Designing a minibinder for an Actinopolyspora lipoyl-binding domain-containing protein

The target sequence was: MTELLYCAEHPDRAPGNTRAVLVRWLATEGSLVRAGQPLAEVRRGRRHEHVRALATGTLHQQVRVGEPLFPGFPVGLIE

The starting binder, 73 residues long, was: SEELRAYLAGLEEDLADYQEAMPELMAKRAERVRESGGSSRPKLFYIRHKEVFIRLIGETKANIARVRAKLAQ

Modelled complex:
């Protein structure tokens, strides 16, 4: 079991602007995903960021589109 | 300095955001646990999101204290 974590791709050097939102899932619930595959799109301010699989396995989505995210939040599982 | 005070204001904004967001999001996660009948994945996400909030709040408070100490020198 591997957690799918939101990590900011371009961490700000200044504080502020850490809240993000899940824009969409790029892979469906229960689908087979591969390591390195982009699985979700996240928006933080004007930045678009991706959450990528760290392992190959079955995706279990745990955050819904429109929900807020902060750095370090798990958004799903890969089993 | 003016730069350090601006940095402090940003940290204070972050802390306020985390403290306000935490009860709202944790309530949503608790609802997901209840809707699932207490299944393991929603419970795991409840715990993990709570842990992240606690870490973010703690780290931000520590940074605020450090910056305030520098400004008092």
């Amino acid at each position: 079991m591997t957690e799918l974590l939101y990590c900011a791709e371009h961490p700000d050097r200044a504080p502020g602007n850490t809240r993000a939102v899940l824009v969409r899932w790029l892979a469906t619930e229960g689908s087979l995903v591969r390591a390195g595959q982009p699985l979700a799109e996240v928006r933080r301010g004007r930045r678009h960021e991706h959450v990528r699989a760290l392992a190959t396995g079955t995706l279990h989505q745990q955050v819904r589109v429109g929900e807020p995210l902060f750095p370090g939040f798990p958004v799903g599982l890969i089993e | 300095s003016e730069e350090l005070r601006a940095y402090l204001a940003g940290l204070e904004e972050d802390l306020a955001d985390y403290q306000e967001a935490m009860p709202e999001l944790m309530a949503k996660r608790a609802e997901r646990v209840r809707e699932s009948g207490g299944s393991s994945r929603p419970k795991l996400f409840y715990i993990r999101h709570k842990e992240v909030f606690i870490r973010l709040i703690g780290e931000t408070k520590a940074n605020i204290a450090r910056v305030r100490a520098k400004l008092a020198q």

The site combined strands and loops of the target. Binder helix 1 ran past target Pro15 to Arg19, Glu67 and Pro68, while helix 2 met target Glu3, His60, Gln62, Pro74 and Glu79. Both helices reached target Phe70 and Phe73. All structures and binding effects here came from computer models, and none was measured. Every mutation was in the binder, and each candidate was compared with the working design, the best up to that point.

We begin with p.Gly10Leu/p.Asp17Trp/p.Val52Asp, with which predicted affinity was neither gained nor lost. In helix 1, Trp17 gave up a salt bridge to target Arg19 but lay against that residue and target Pro68, while Leu10 reached target Arg13. New packing may have offset the lost charge pair. The starting design stayed.

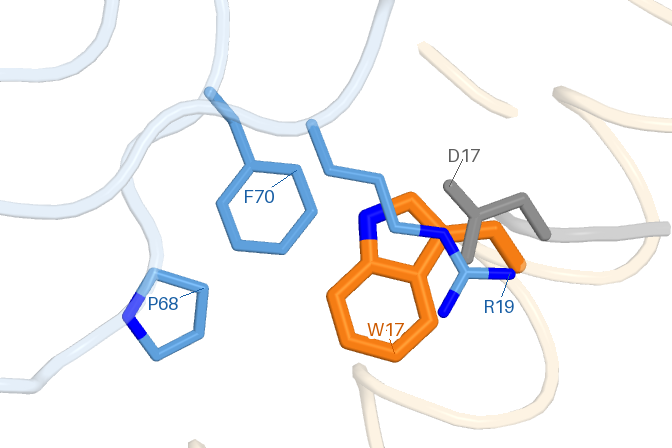
The p.Asp17Trp mutation beside target Arg19, Pro68 and Phe70, with the old side chain gray, the new one orange and target residues blue. Dashes in these pictures mark polar contacts in a single prediction; only those that persist from model to model count as bonds in the text.

The p.Ala21Tyr/p.Arg41Leu pair was roughly neutral for predicted affinity, and was not kept. Leu41, in helix 2, lost arginine's hydrogen bond to target His60 and salt bridge to target Glu79. Tyr21 extended from target Phe70 to Arg19 and Pro68, perhaps compensating.

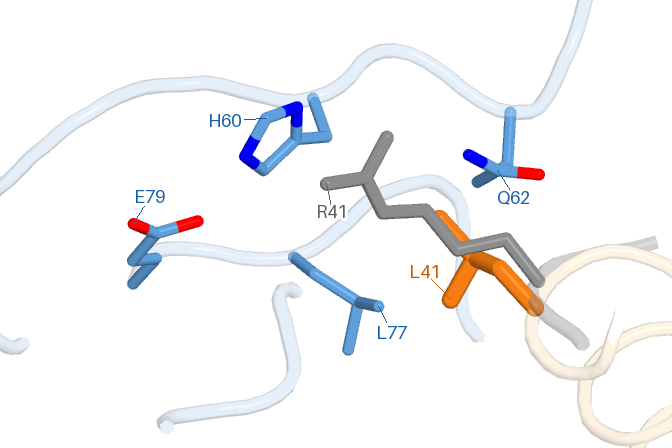
The p.Arg41Leu mutation with target His60, Gln62, Leu77 and Glu79.

Put simply, p.Asp14Tyr/p.Leu56Thr made the modelled binder stick far less tightly. Tyr14 found new packing but lost aspartate's hydrogen bond to the backbone of target Gly16, and the shorter Thr56 let go of target Phe70. Either loss could have mattered, and we set the candidate aside.

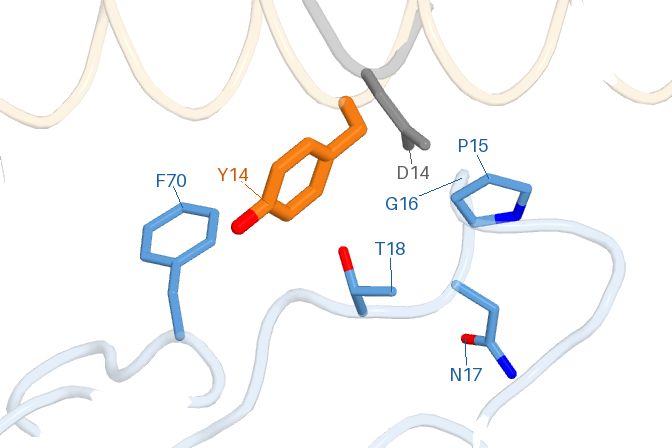
The p.Asp14Tyr mutation with target Pro15 to Thr18 and Phe70.

Given p.Leu44Ser/p.Arg48Gln/p.Leu56Tyr, the binder was expected to bind worse. Along helix 2, Ser44 no longer reached target Met1, and neutral Gln48 reduced a salt bridge with target Glu3 to a hydrogen bond. Tyr56 left target Phe70 for Phe73 and the Pro71 backbone. None was retained.

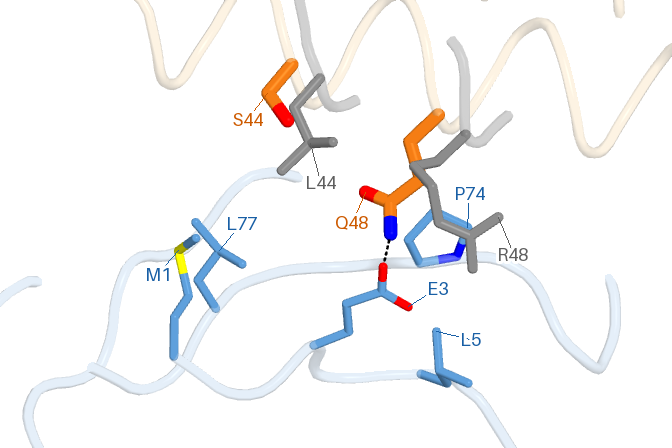
The p.Arg48Gln/p.Leu44Ser mutations with target Met1, Glu3, Leu5, Pro74 and Leu77.

As a result of p.Tyr18Phe/p.Leu25Ile/p.Val52Ala, predicted affinity rose. Phe18 stayed on target Phe70 without its former hydrogen bond to target Thr18. Ile25 shifted from target Phe73 to Phe70, and the smaller Ala52 still touched target Phe73. These nonpolar side chains may have fitted the aromatic patch better, though none was tested alone. This became the working design.

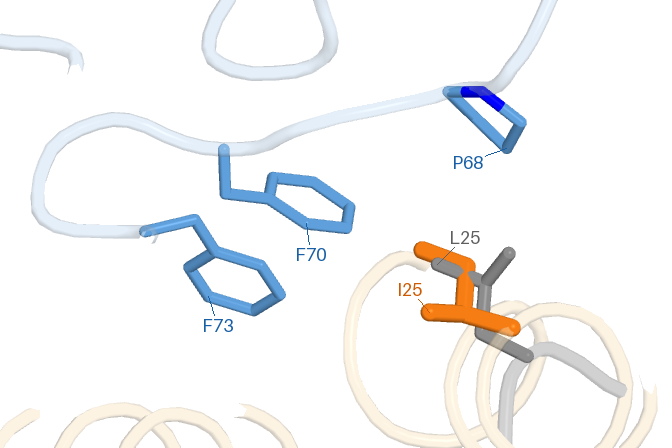
The p.Leu25Ile mutation with target Pro68, Phe70 and Phe73.

The p.Asp17Phe/p.Arg29Lys/p.Arg41His combination reduced predicted affinity and was dropped. Phe17 settled against target Arg19 and Phe70. Lys29 kept the salt bridge to target Glu67 but not the hydrogen bond to the target Gln62 backbone, and His41 touched only target His60. Losing the reach of both arginines may have outweighed the new packing.

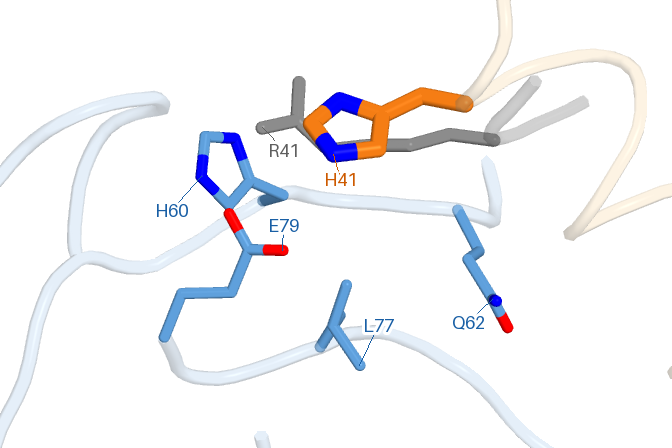
The p.Arg41His mutation with target His60, Gln62, Leu77 and Glu79.

With p.Arg41Gln/p.His49Val, the modelled binder stuck about as before, so the working design stood. Gln41 still hydrogen-bonded to target His60 but lacked the salt bridge to target Glu79. Val49 kept to target Phe73 and Pro74 without histidine's hydrogen bond to the Pro74 backbone. Neither lost bond seemed essential.

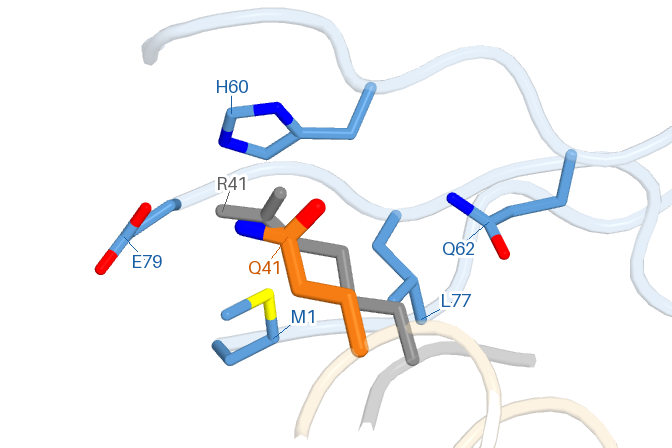
The p.Arg41Gln mutation with target Met1, His60, Gln62, Leu77 and Glu79.

If given p.Ile25Leu/p.Pro42Met, the binder was predicted to bind worse. Leu25 held target Pro68 but lost Phe70, while Met42, like the proline, only grazed target Gln62. Several polar contacts rearranged elsewhere, leaving the cause unclear. We kept the working design.

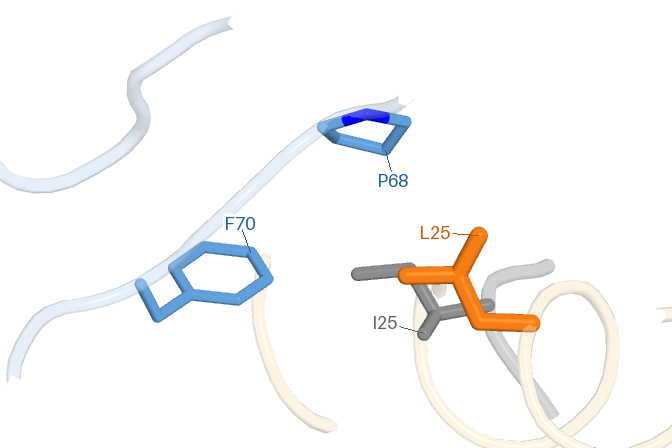
The p.Ile25Leu mutation with target Pro68 and Phe70.

As a result of p.Arg48Lys/p.Leu56Gln, computed affinity fell, and the pair was discarded. Lys48 preserved the salt bridge to target Glu3, whereas polar Gln56 kept target Phe73 but lost Phe70. That pointed toward position 56, without isolating it.

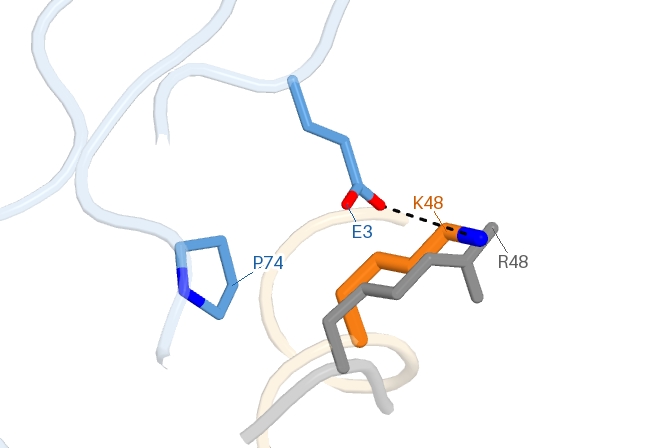
The p.Arg48Lys mutation with target Glu3 and Pro74.

The p.Gly10Phe/p.Leu11Phe/p.Arg32Tyr set lowered predicted affinity and went no further. Tyr32 removed a positive charge near target Arg64, but swapped a salt bridge to target Glu67 for a hydrogen bond. Phe10 reached target Arg13 to Pro15, while binder residues 7, 11 and 14 all lost target Pro15. The added rings may have displaced this end of helix 1.

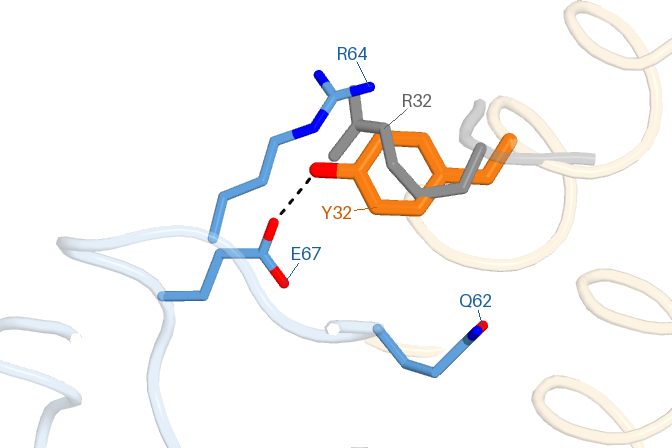
The p.Arg32Tyr mutation with target Gln62, Arg64 and Glu67.

In short, p.Gly10Ser/p.Ala52Phe made the modelled binder stick much less tightly. Ser10 made little contact, and Phe52 spread across target Gly72, Phe73 and Pro74. Yet binder Tyr7, Leu11 and Asp14 came away from target Pro15, so the large ring may have shifted the whole binder. We kept neither mutation.

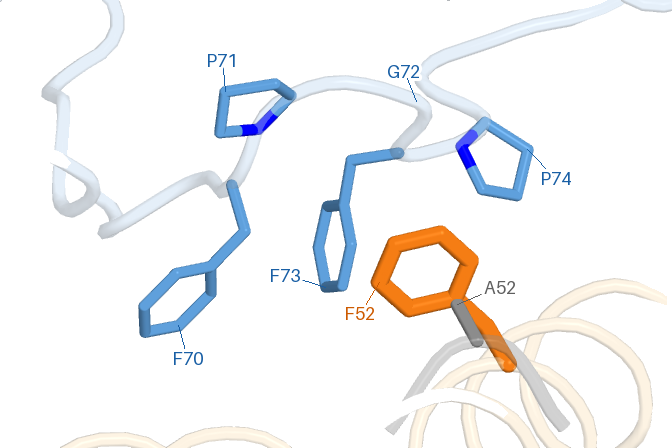
The p.Ala52Phe mutation with target Phe70 to Pro74.

Given p.Asp14His/p.Phe53Trp, the binder was expected to bind far worse, and this too was left behind. Trp53 touched target Phe70 and Phe73 as phenylalanine had. His14 lost the hydrogen bond to the target Gly16 backbone, and binder Tyr7 and Leu11 left target Pro15. As with tyrosine, a ring seemed a poor substitute for aspartate here.

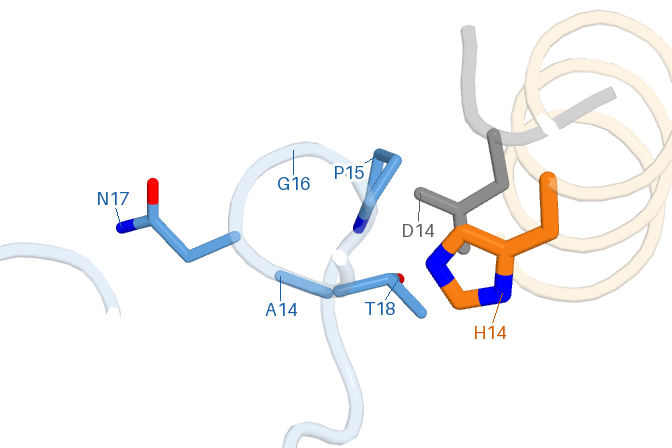
The p.Asp14His mutation with target Ala14 to Thr18.

With p.Ile25Leu/p.His49Thr, predicted affinity was gained, giving a new working design. Leu25 now touched target Pro68 and Phe73, and Thr49 stayed on target Phe73 without the bond to the Pro74 backbone. Binder Asp17 regained target Arg19 and Phe70. Because the same leucine had appeared in a weaker candidate, its value probably depended on the accompanying mutation.

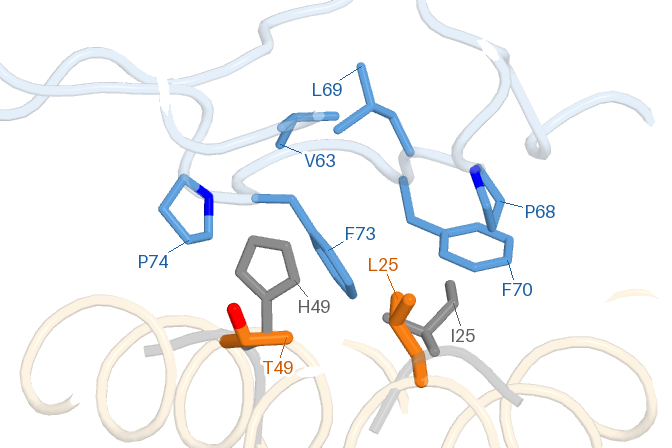
The p.His49Thr/p.Ile25Leu mutations with target Val63, Pro68, Leu69, Phe70, Phe73 and Pro74.

The p.Ala6Glu/p.Pro42Met/p.Arg66Glu combination enhanced predicted affinity and was carried forward. Met42 now lay against target Gln62, as did a new hydrogen bond from the binder Arg41 backbone, and binder Glu35 paired with target Arg64. Removing proline may have let helix 2 settle, but Met42 had also featured in a weaker candidate. Neither new glutamate made a lasting target contact, so contacts could not explain their role.

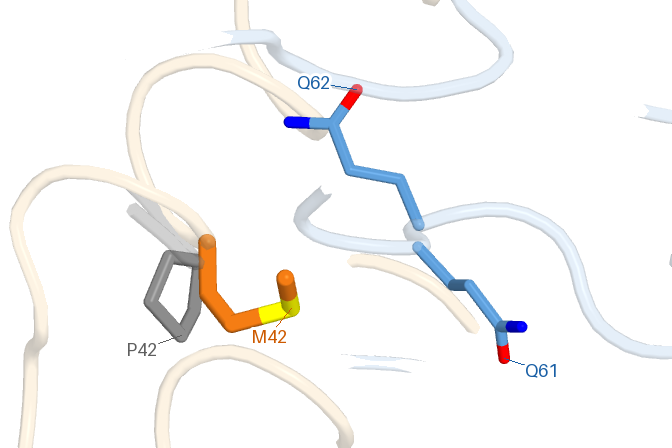
The p.Pro42Met mutation with target Gln61 and Gln62.

Put simply, p.Asp17Gln/p.Arg41Asn/p.Phe45Asp loosened the predicted grip, and was not adopted. Gln17 and Asn41 lost salt bridges to target Arg19 and Glu79, although Asn41 added hydrogen bonds to target Gln61 and Gln62. Asp45 lost target Val63 and Pro74. Since those salt bridges had been spared before without a net loss, replacing the ring with a charge was the likelier cost.

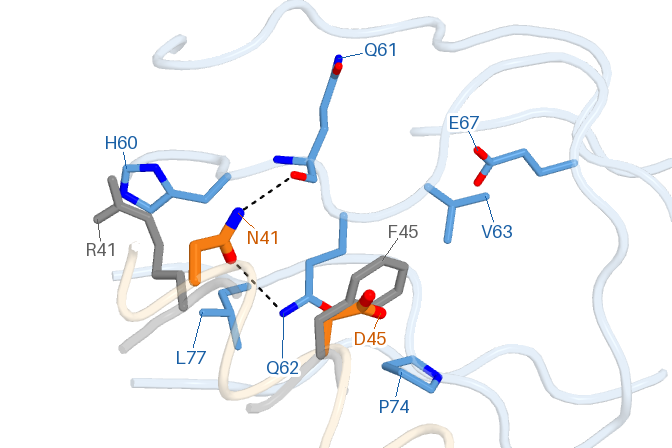
The p.Arg41Asn/p.Phe45Asp mutations with target His60 to Val63, Glu67, Pro74 and Leu77.

Given p.Leu11Ile/p.Arg29Gln/p.Leu56Val, the binder was predicted to bind worse. Ile11 stayed on target Pro15, but uncharged Gln29 lost the salt bridge to target Glu67, and Val56 moved from target Phe70 to Phe73. Either might have explained the decline, and the working design remained.

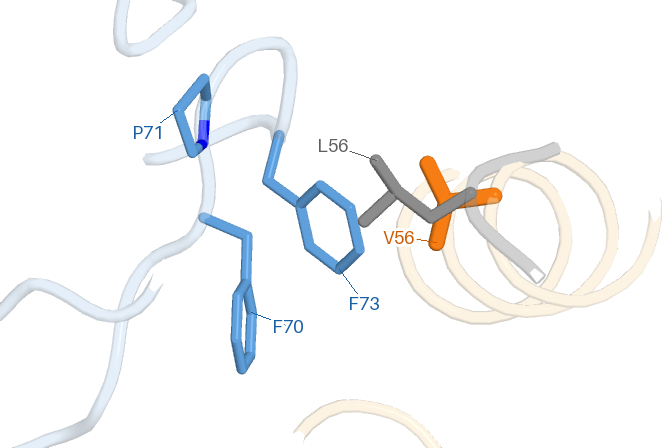
The p.Leu56Val mutation with target Phe70, Pro71 and Phe73.

The best design overall therefore carried p.Ala6Glu/p.Tyr18Phe/p.Pro42Met/p.His49Thr/p.Val52Ala/p.Arg66Glu, with position 25 back at leucine. It was predicted to bind far better than the start, with a confidently modelled interface.

Its sequence was: SEELREYLAGLEEDLADFQEAMPELMAKRAERVRESGGSSRMKLFYIRTKEAFIRLIGETKANIAEVRAKLAQ

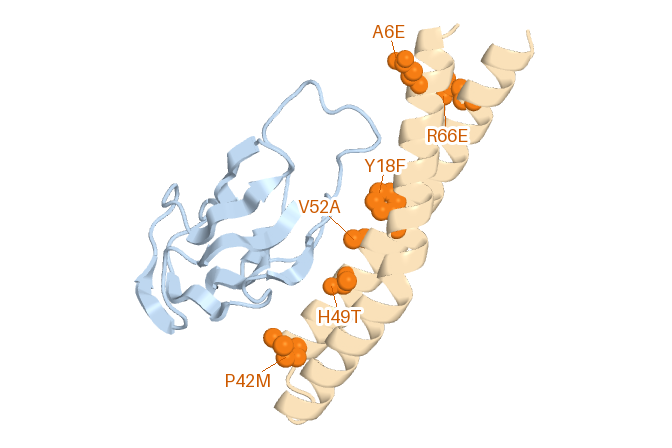
The final complex, with the target pale blue, the binder pale orange and side chains that differ from the start as orange spheres.

So what did this target want? With the caution that mutations always came in groups, the predictions favored a largely nonpolar face over target Phe70, Phe73 and Pro74, built from binder Phe18, Ala21, Leu25, Phe45, Phe53 and Leu56, with compact residues at 49 and 52. They favored binder Tyr7 and Leu11 on target Pro15, and a small hydrogen-bonding aspartate at 14 by target Gly16. Around the edge, they favored binder Arg29 and Arg48 facing target Glu67 and Glu3, while positions 17 and 41 looked more tolerant. The changes to avoid, on these predictions, were rings at binder positions 14 and 52, an acid at 45, and replacing Leu56, which in every case cost its contact with target Phe70.